# Designing a nanobody against Methanolobus acylphosphatase

The target is acylphosphatase from Methanolobus, and the binder is a nanobody (VHH). Residues in both are numbered sequentially along the chain shown.

Target sequence: MQDVNTNAEAHASATILVSGRVQGVYFRKFTVDNATELGLTGFAKNLPDGRVEVVAEGKRADIEKLLGLLGEGPSHAAVKDLDVNWSSYSGKFTDFRIHR

Starting nanobody, the first current lead: EVQLVESGGGLVEAGGSLRLSCVASGLSVRNWNMAWFRQVPGQEREFVSHIRGEDGSTYYADSVKGRFTISRDNAKNAMYLQMNELKPDDTAVYYCAATFGSSGDPYDPSSYIFWGQGTQVTVSS

Backbone model:
């Protein structure tokens, strides 16, 4: 049951910091493929500290589906943490891509 | 899509026992932090118990310590709450919830991403 302060059909933004063995294991491609299939916009970016930054925008329910997929990860990844920060939908992205 | 489905609620006399089940799909219970919350109409959701995905360690609200046991069966992709020595004050809708990682407060409902639909537990005197 969702909280009364969240709406599955509402558009939202999430910045997600993914920790673990998540670089060099196709994690960004995994993210882009799944987010694109879900109709989300944004990006996935390797950070210098070894994390992956994911910014995803779209319907709240679709971002939540992405979070489930990110927690599982692709076969060679070992995800240890997802640090999720929700914010207002910006609308500034037109697709979902790898960001350098 | 992630789904959490609770079952096992019902009517029981004070002093009795029930076992709640939460079967998950779309996530692996061994990798996710899982919790039970409960809610009485007109009140906020109250933390009951938590099991960490990383190491399986368990936590309990003071009101249920010694009476309730949280567990999981990774092969069945399920989490359980064994409730013994039930009291009328345990009457509530019980919700299964899931989150990932260690960055949130496990006692706070806002830290959980996925929620089940709830199962009613009614304890009569």
């Amino acid at each position: 049951m969702q909280d009364v302060n969240t709406n599955a059909e509402a558009h939202a933004s999430a910045t997600i910091l993914v920790s673990g063995r998540v670089q060099g294991v196709y994690f960004r491609k995994f993210t882009v493929d799944n987010a694109t299939e879900l109709g989300l916009t944004g990006f996935a970016k390797n950070l210098p500290d070894g994390r992956v930054e994911v910014v995803a925008e779209g319907k709240r329910a679709d971002i939540e589906k992405l979070l489930g997929l990110l927690g599982e990860g692709p076969s060679h990844a070992a995800v240890k943490d997802l640090d999720v920060n929700w914010s207002s939908y910006s609308g500034k992205f037109t697709d979902f891509r790898i960001h350098r | 899509e992630v789904q959490l489905v609770e079952s096992g609620g019902g009517l029981v006399e004070a002093g009795g026992s029930l076992r709640l089940s939460c079967v998950a799909s779309g996530l692996s219970v061994r990798n996710w932090n899982m919790a039970w919350f409960r809610q009485v109409p007109g009140q906020e959701r109250e933390f009951v118990s938590h099991i960490r995905g990383e190491d399986g360690s368990t936590y309990y609200a003071d009101s249920v310590k010694g009476r309730f046991t949280i567990s999981r069966d990774n092969a069945k992709n399920a989490m359980y709450l064994q409730m013994n020595e039930l009291k009328p004050d345990d009457t509530a809708v019980y919700y299964c919830a899931a989150t990932f990682g260690s960055s949130g407060d496990p006692y706070d409902p806002s830290s959980y991403i996925f929620w089940g639909q709830g199962t009613q537990v009614t304890v009569s005197s």

Every structure and every statement about binding on this page comes from computation, not from a laboratory measurement.

## 1. Ser28Asp/Ser103Lys

The binder with Ser28Asp/Ser103Lys should bind the target less avidly than the current lead, by prediction. In the lead, Ser28 in CDR1 hydrogen-bonds to the target's Glu72 through both its backbone and its side chain. Ser103, in CDR3, only grazes the target's Asp81, Leu82 and Asp83. The variant gives no reliable modelled pose, so its new contacts cannot be read. One likely problem is that Asp28 sets a negative charge against the negative Glu72. Lys103, by contrast, brings a positive charge towards an acidic stretch, which looks reasonable on paper. The two changes are not separated here, so neither can be blamed alone. The lead stays as it was.

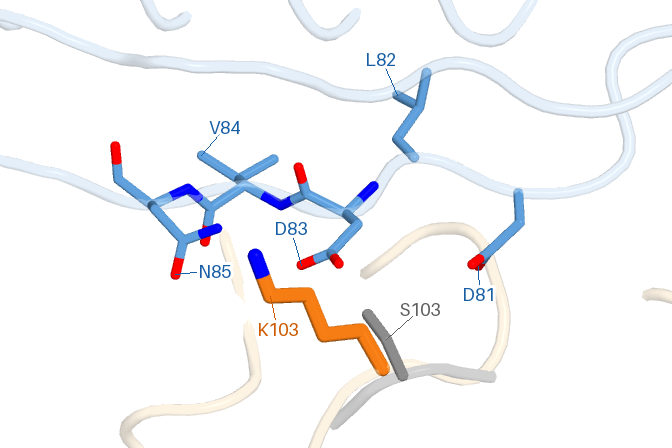
Ser103Lys, with the variant laid onto the earlier design's pose, near the target's Asp81, Leu82 and Asp83; the old side chain is gray, the new one orange and the target's residues blue. Only one of the repeated predictions is pictured each time, with dashes for its possible hydrogen bonds; some don't hold up in repeat predictions, and the text doesn't count them.

## 2. Ser102Asp

For the Ser102Asp variant, predicted affinity for the target relative to the current lead falls. Ser102 sits in CDR3 and makes a hydrogen bond from its backbone to the target's Asp81. Such a bond does not depend directly on the side chain, but the model of the variant is too uncertain to show whether it survives. A plausible reason for the drop is charge: in this setting, Asp102 puts a second acidic group next to Asp81 with nothing evident to offset it. Ser102 stays in the lead.

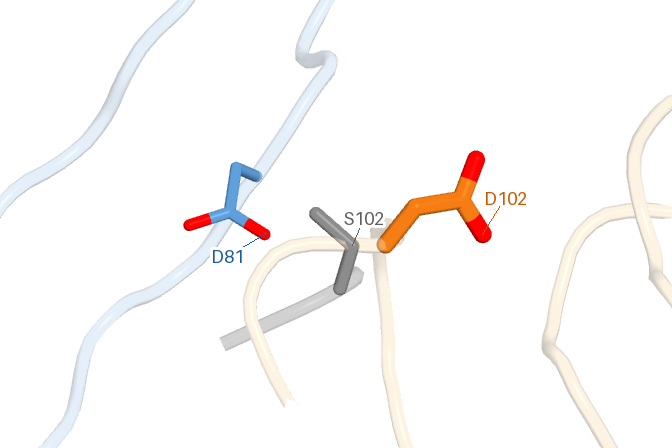
Ser102Asp beside the target's Asp81.

## 3. Asn31Lys

Taken on its own, Asn31Lys appears to favor binding, according to the prediction. Asn31 is a CDR1 residue that makes only marginal contact with the target's Glu72. Lys31 reaches the same residue far more productively, forming a salt bridge with Glu72 and a side-chain hydrogen bond to its backbone. The likely reason is simple charge pairing, since a positive side chain replaces a neutral one beside an acidic residue. The substitution is carried forward, and the current lead now has Lys31.

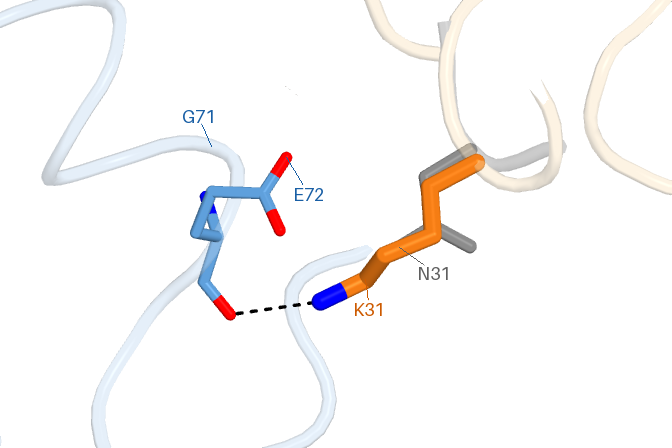
Asn31Lys near the target's Gly71 and Glu72.

## 4. Ile113Phe

The Ile113Phe variant of the binder gains affinity in the prediction. Ile113 lies late in CDR3 and packs on a single target residue, Leu67. Phe113 keeps that contact and also packs on Leu82 and Val84. All three are nonpolar, so a larger, aromatic side chain probably suits this patch because it can cover more of it. Phe113 joins Lys31 in the current lead.

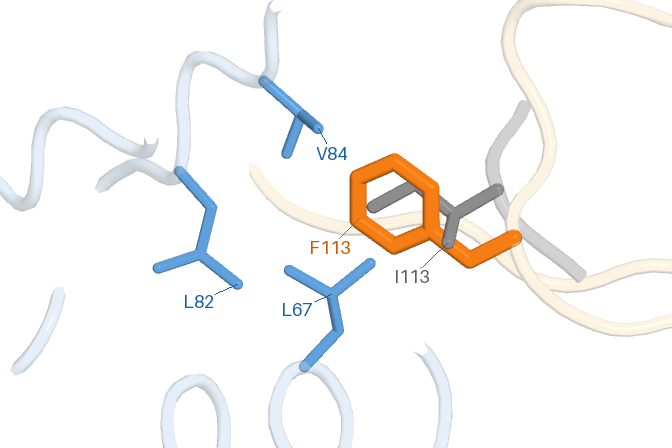
Ile113Phe against the target's Leu67, Leu82 and Val84.

## 5. Phe100Arg/Ser102Asp

The binder with Phe100Arg/Ser102Asp should bind the target more avidly than the current lead, as modelled. Phe100, in CDR3, packs on the target's Gly71, Val79, Lys80, Asp81 and Leu82. Arg100 packs on fewer residues (Gly71, Val79 and Leu82), but its side chain hydrogen-bonds to the backbone of Gly71 and Val79, and its own backbone pairs with that of Leu82. Asp102 keeps the backbone hydrogen bond to Asp81 that Ser102 made.

Ser102Asp was predicted to weaken binding when Phe100 was present. The positive charge of Arg100 may now offset the acidic pair at Asp102 and Asp81, though this is an inference. The trial does not divide the gain between the two substitutions. Both are carried forward.

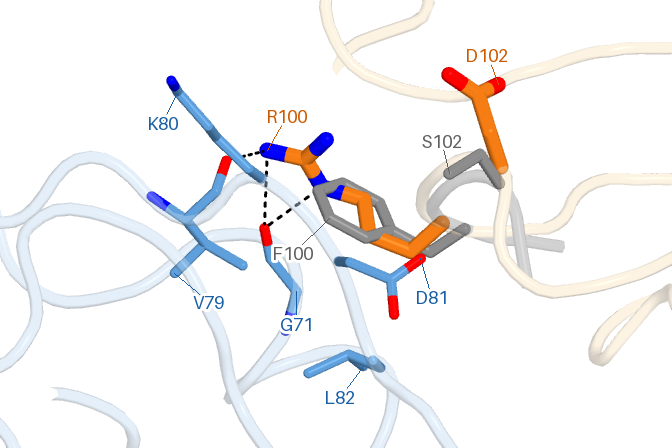
Phe100Arg and Ser102Asp near the target's Gly71, Val79, Lys80, Asp81 and Leu82.

## 6. Ser28Gln/Gly53Ser/Tyr107Arg

For the Ser28Gln/Gly53Ser/Tyr107Arg variant, predicted affinity for the target relative to the current lead rises. Only the CDR1 change has a visible counterpart at the interface. Gln28 keeps both of the hydrogen bonds that Ser28 makes to the target's Glu72, and it also packs against that residue. A longer side chain that is polar but uncharged plausibly fits here, as it adds contact without adding repulsion. Position 53 in CDR2 and position 107 in CDR3 have no steady target contact before or after. Their share in the gain, if any, is unknown. All three substitutions enter the lead.

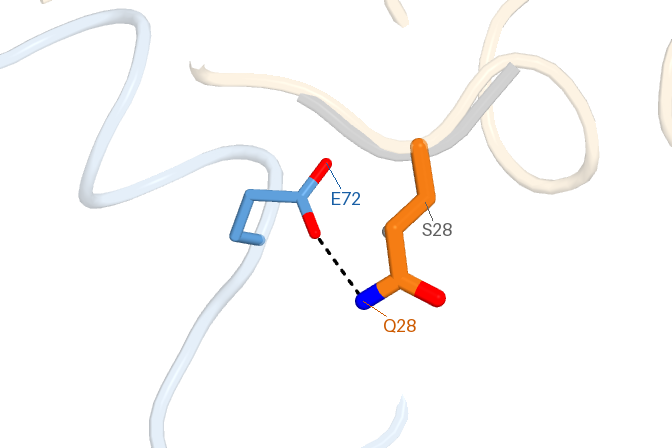
Ser28Gln beside the target's Glu72.

## 7. Arg100Asp/Ser103Leu

Taken together, Arg100Asp/Ser103Leu appears to disfavor binding, and the predicted loss is large. In the current lead, Arg100 hydrogen-bonds to the backbone of the target's Gly71 and Val79 and packs on Gly71, Val79 and Leu82. Ser103 is now well engaged too: its backbone and side chain both hydrogen-bond to Asp81, and it packs on Asp83. The variant has no dependable pose. Asp100 reverses the charge at its position, while Leu103 cannot form a side-chain hydrogen bond, so either could contribute. The pair does not say which matters more. The lead is unchanged.

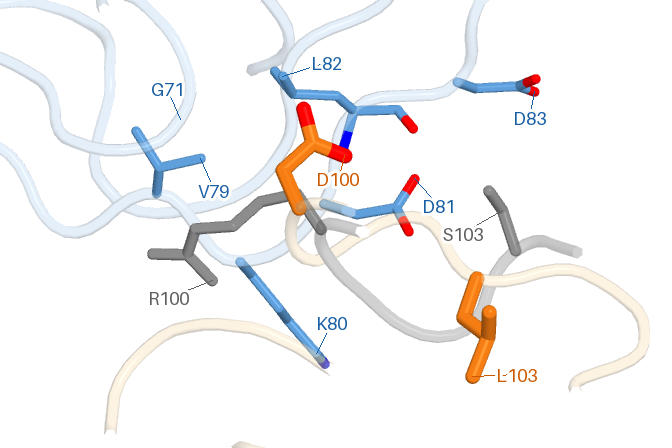
Arg100Asp and Ser103Leu, with the variant laid onto the earlier design's pose, near target residues including Gly71, Val79, Asp81 and Leu82.

## 8. Arg100Glu/Asp108Trp/Pro109Tyr

The Arg100Glu/Asp108Trp/Pro109Tyr variant of the binder loses affinity, and by a wide margin in the prediction. Arg100 holds the contacts described above, whereas Asp108 and Pro109, further along CDR3, have no steady contact with the target. No trustworthy pose emerges for the variant. Swapping a positive side chain for a negative one close to Asp81 is a likely cost, but two bulky aromatic residues arrive at the same time and may do harm of their own. None of the three is kept.

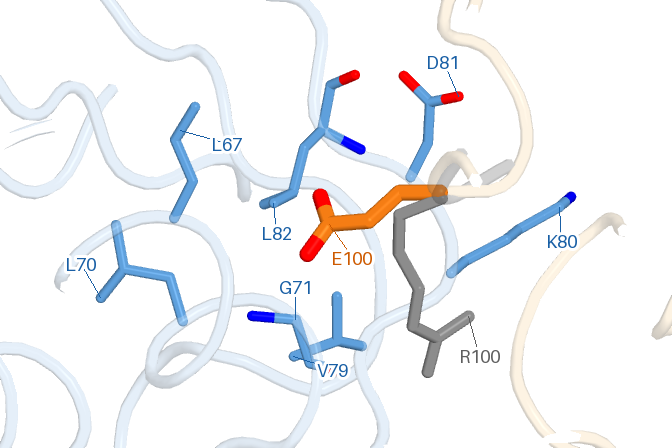
Arg100Glu, with the variant laid onto the earlier design's pose, near target residues including Gly71, Val79, Asp81 and Leu82.

## 9. Ser103Tyr

The binder with Ser103Tyr should bind the target much less avidly than the current lead, by prediction. Here a single position changes. Tyr103 still packs on the target's Asp83, but both hydrogen bonds to Asp81 disappear, the one from the backbone and the one from the side chain. Tyrosine also carries a hydroxyl, so polarity alone does not account for the loss. Its much greater size probably prevents the close approach that serine allows. Ser103 stays.

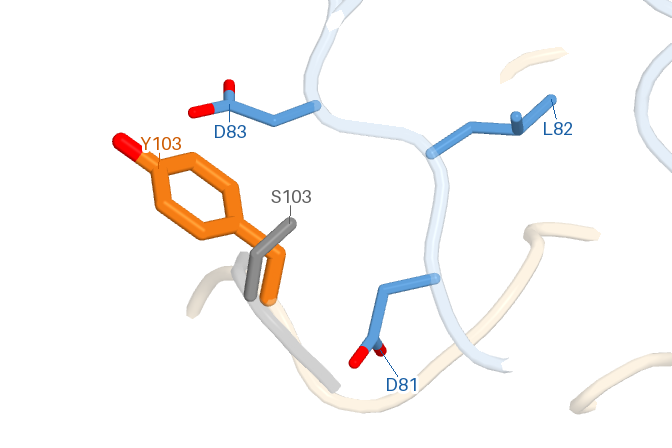
Ser103Tyr near the target's Asp81, Leu82 and Asp83.

## 10. Asp108Lys/Pro109Leu/Ser110Pro

For the Asp108Lys/Pro109Leu/Ser110Pro variant, predicted affinity for the target relative to the current lead stays about level. None of the three original residues touches the target steadily. Afterwards, only Leu109 comes near it, with a marginal contact to Gln2. Changes in charge, size and shape here seem to matter little, probably because this part of CDR3 lies outside the main contact area. The substitutions are not adopted.

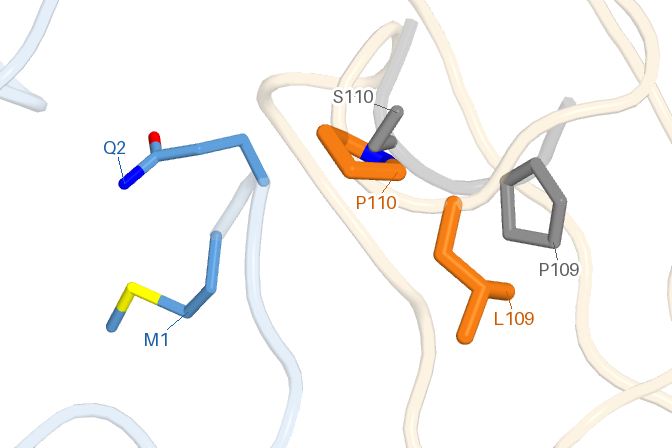
Pro109Leu and Ser110Pro near the target's Met1 and Gln2.

## 11. Ser110Gly

Taken on its own, Ser110Gly appears to be roughly binding-neutral in the prediction. Neither Ser110 nor Gly110 has a steady contact with the target, so removing this small side chain takes nothing visible from the interface. The lead keeps Ser110.

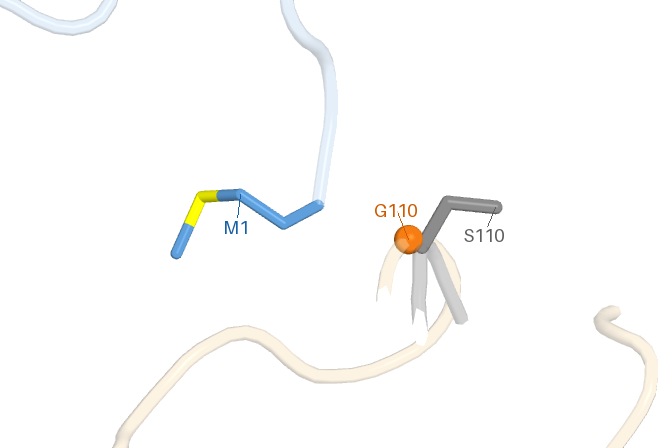
Ser110Gly near the target's Met1.

## 12. Arg100Glu/Phe114Leu

The Arg100Glu/Phe114Leu variant of the binder loses affinity, with a large predicted drop. Phe114, at the end of CDR3, packs on the target's Glu64, Leu67 and Gly68 in the current lead, while Arg100 supplies its hydrogen bonds to Gly71 and Val79. The variant's pose is again too uncertain to interpret. Glu100 reverses a charge and Leu114 gives up an aromatic ring, and the two effects cannot be told apart. Arg100 and Phe114 both remain.

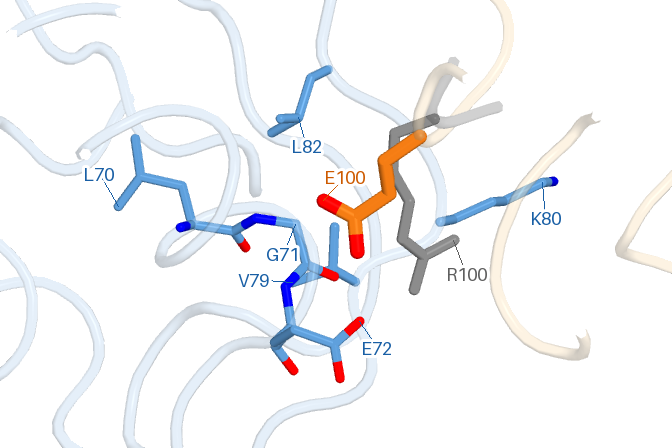
Arg100Glu, with the variant laid onto the earlier design's pose, near target residues including Gly71, Val79 and Leu82.

## 13. Leu27Pro

The binder with Leu27Pro should bind the target far less avidly than the current lead, as predicted. Leu27 in CDR1 makes only a slight contact with the target's Glu72, so lost contact at this position hardly explains so large an effect. Proline restricts the backbone, and it may disturb the neighboring CDR1 residues that hold Glu72. With no reliable pose for the variant, that remains a guess. Leu27 stays.

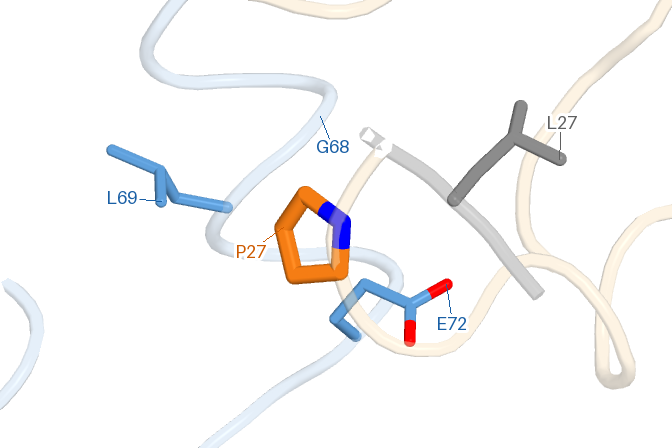
Leu27Pro, with the variant laid onto the earlier design's pose, near the target's Gly68, Leu69 and Glu72.

## 14. Asp102Gly/Phe114Leu

For the Asp102Gly/Phe114Leu variant, predicted affinity for the target relative to the current lead falls sharply. Gly102 loses the backbone hydrogen bond to the target's Asp81 and merely brushes it. Leu114 packs on Gly68 alone, without Glu64 or Leu67, plausibly because it is smaller than phenylalanine.

The rest of the interface shifts as well. Val2 and Leu27 of the binder gain packing, but Gln28 no longer packs on Glu72, Lys31 loses its hydrogen bond to the Glu72 backbone, and Arg100 loses its backbone pairing with Leu82. The drop belongs to the pair, not to either substitution. Neither is adopted.

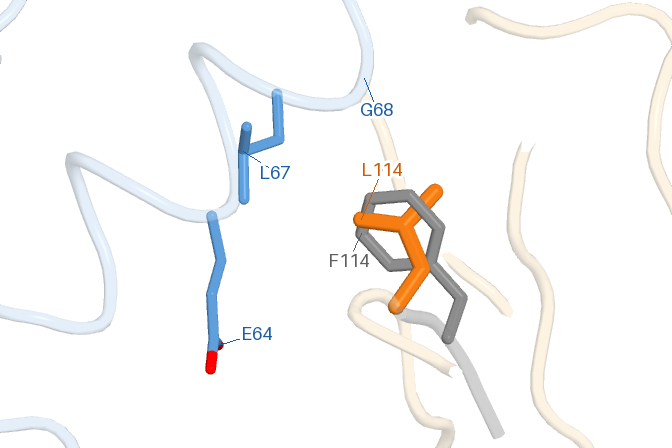
Phe114Leu near the target's Glu64, Leu67 and Gly68.

## 15. Arg100Phe

Taken on its own, Arg100Phe appears to disfavor binding strongly, according to the prediction. Phe100 packs on more of the target than Arg100 does, adding Lys80 and Asp81 to Gly71, Val79 and Leu82. What goes missing is the hydrogen bonding: the side-chain bonds to the backbone of Gly71 and Val79, the backbone pairing with Leu82, and the side-chain bond from Ser103 to Asp81. Pro109 gains packing on Met1, which evidently does not compensate. Broad nonpolar contact seems a poor exchange for polar contact here, at least with Asp102 alongside. Arg100 stays in the lead.

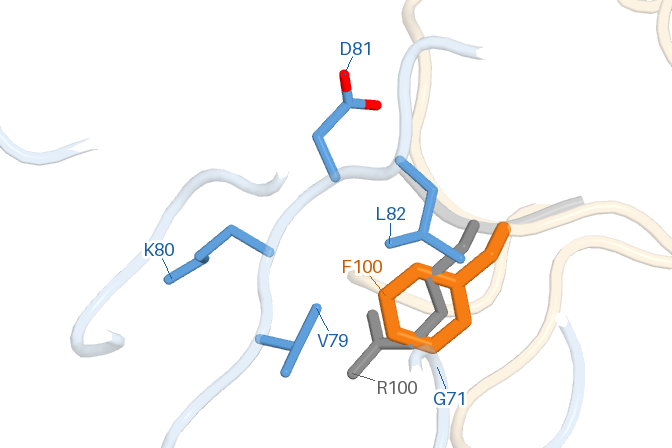
Arg100Phe near the target's Gly71, Val79, Lys80, Asp81 and Leu82.

## 16. Ser103Val

The Ser103Val variant of the binder loses affinity, and the predicted loss is large. Val103 still packs on the target's Asp83, but both hydrogen bonds to Asp81 are gone. Valine is much closer to serine in size than tyrosine is, yet it has no hydroxyl to offer Asp81. Small size without polarity therefore appears insufficient at this position. Ser103 is retained.

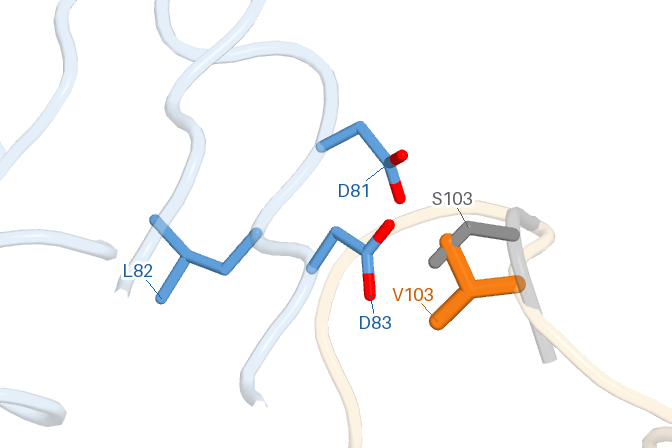
Ser103Val near the target's Asp81, Leu82 and Asp83.

## The overall best design

The best design is the lead set by Ser28Gln/Gly53Ser/Tyr107Arg, which also carries Asn31Lys, Ile113Phe, Phe100Arg and Ser102Asp. It is predicted to bind far better than the starting nanobody.

Final nanobody: EVQLVESGGGLVEAGGSLRLSCVASGLQVRKWNMAWFRQVPGQEREFVSHIRSEDGSTYYADSVKGRFTISRDNAKNAMYLQMNELKPDDTAVYYCAATRGDSGDPRDPSSYFFWGQGTQVTVSS

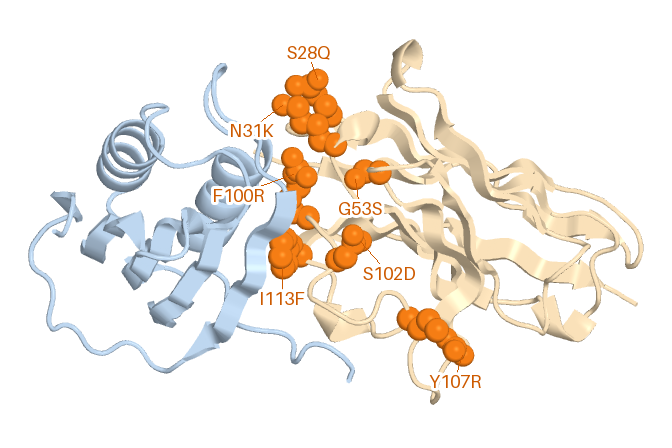
The whole final complex, with the target in pale blue, the binder in pale orange and the side chains that differ from the start shown as orange spheres.

## What this target wants from a binder

The predictions favor a binder that combines polar and charged contacts at Glu72 and Asp81 with aromatic packing between them. At Glu72, they favor Lys31 for its positive charge and a neutral, polar residue at 28, where glutamine came out ahead in a combined change. Trp32 also hydrogen-bonds to Glu72 and packs on Gly68 and Gly71, and Glu1 pairs with Lys65, but neither was varied. An acidic residue at 28 looks risky, though it was tried only alongside another change. Proline at 27 is best avoided.

In CDR3, position 100 favors arginine, which hydrogen-bonds to the backbone of Gly71 and Val79. Phenylalanine there is strongly disfavored in the final context, and acidic residues fared badly in every combination tried. Position 103 favors serine, which is both small and polar: tyrosine and valine each cost the hydrogen bonds to Asp81. Aspartate at 102 depends on its surroundings, being unfavorable beside Phe100 but part of an improvement with Arg100.

Phenylalanine at 113 suits the nonpolar patch of Leu67, Leu82 and Val84. Phenylalanine at 114 also appears worth keeping, although leucine was tested there only with other changes. Positions 108 to 110 mostly tolerate substitution and offer little to gain, but bulky aromatics at 108 and 109 remain untested on their own.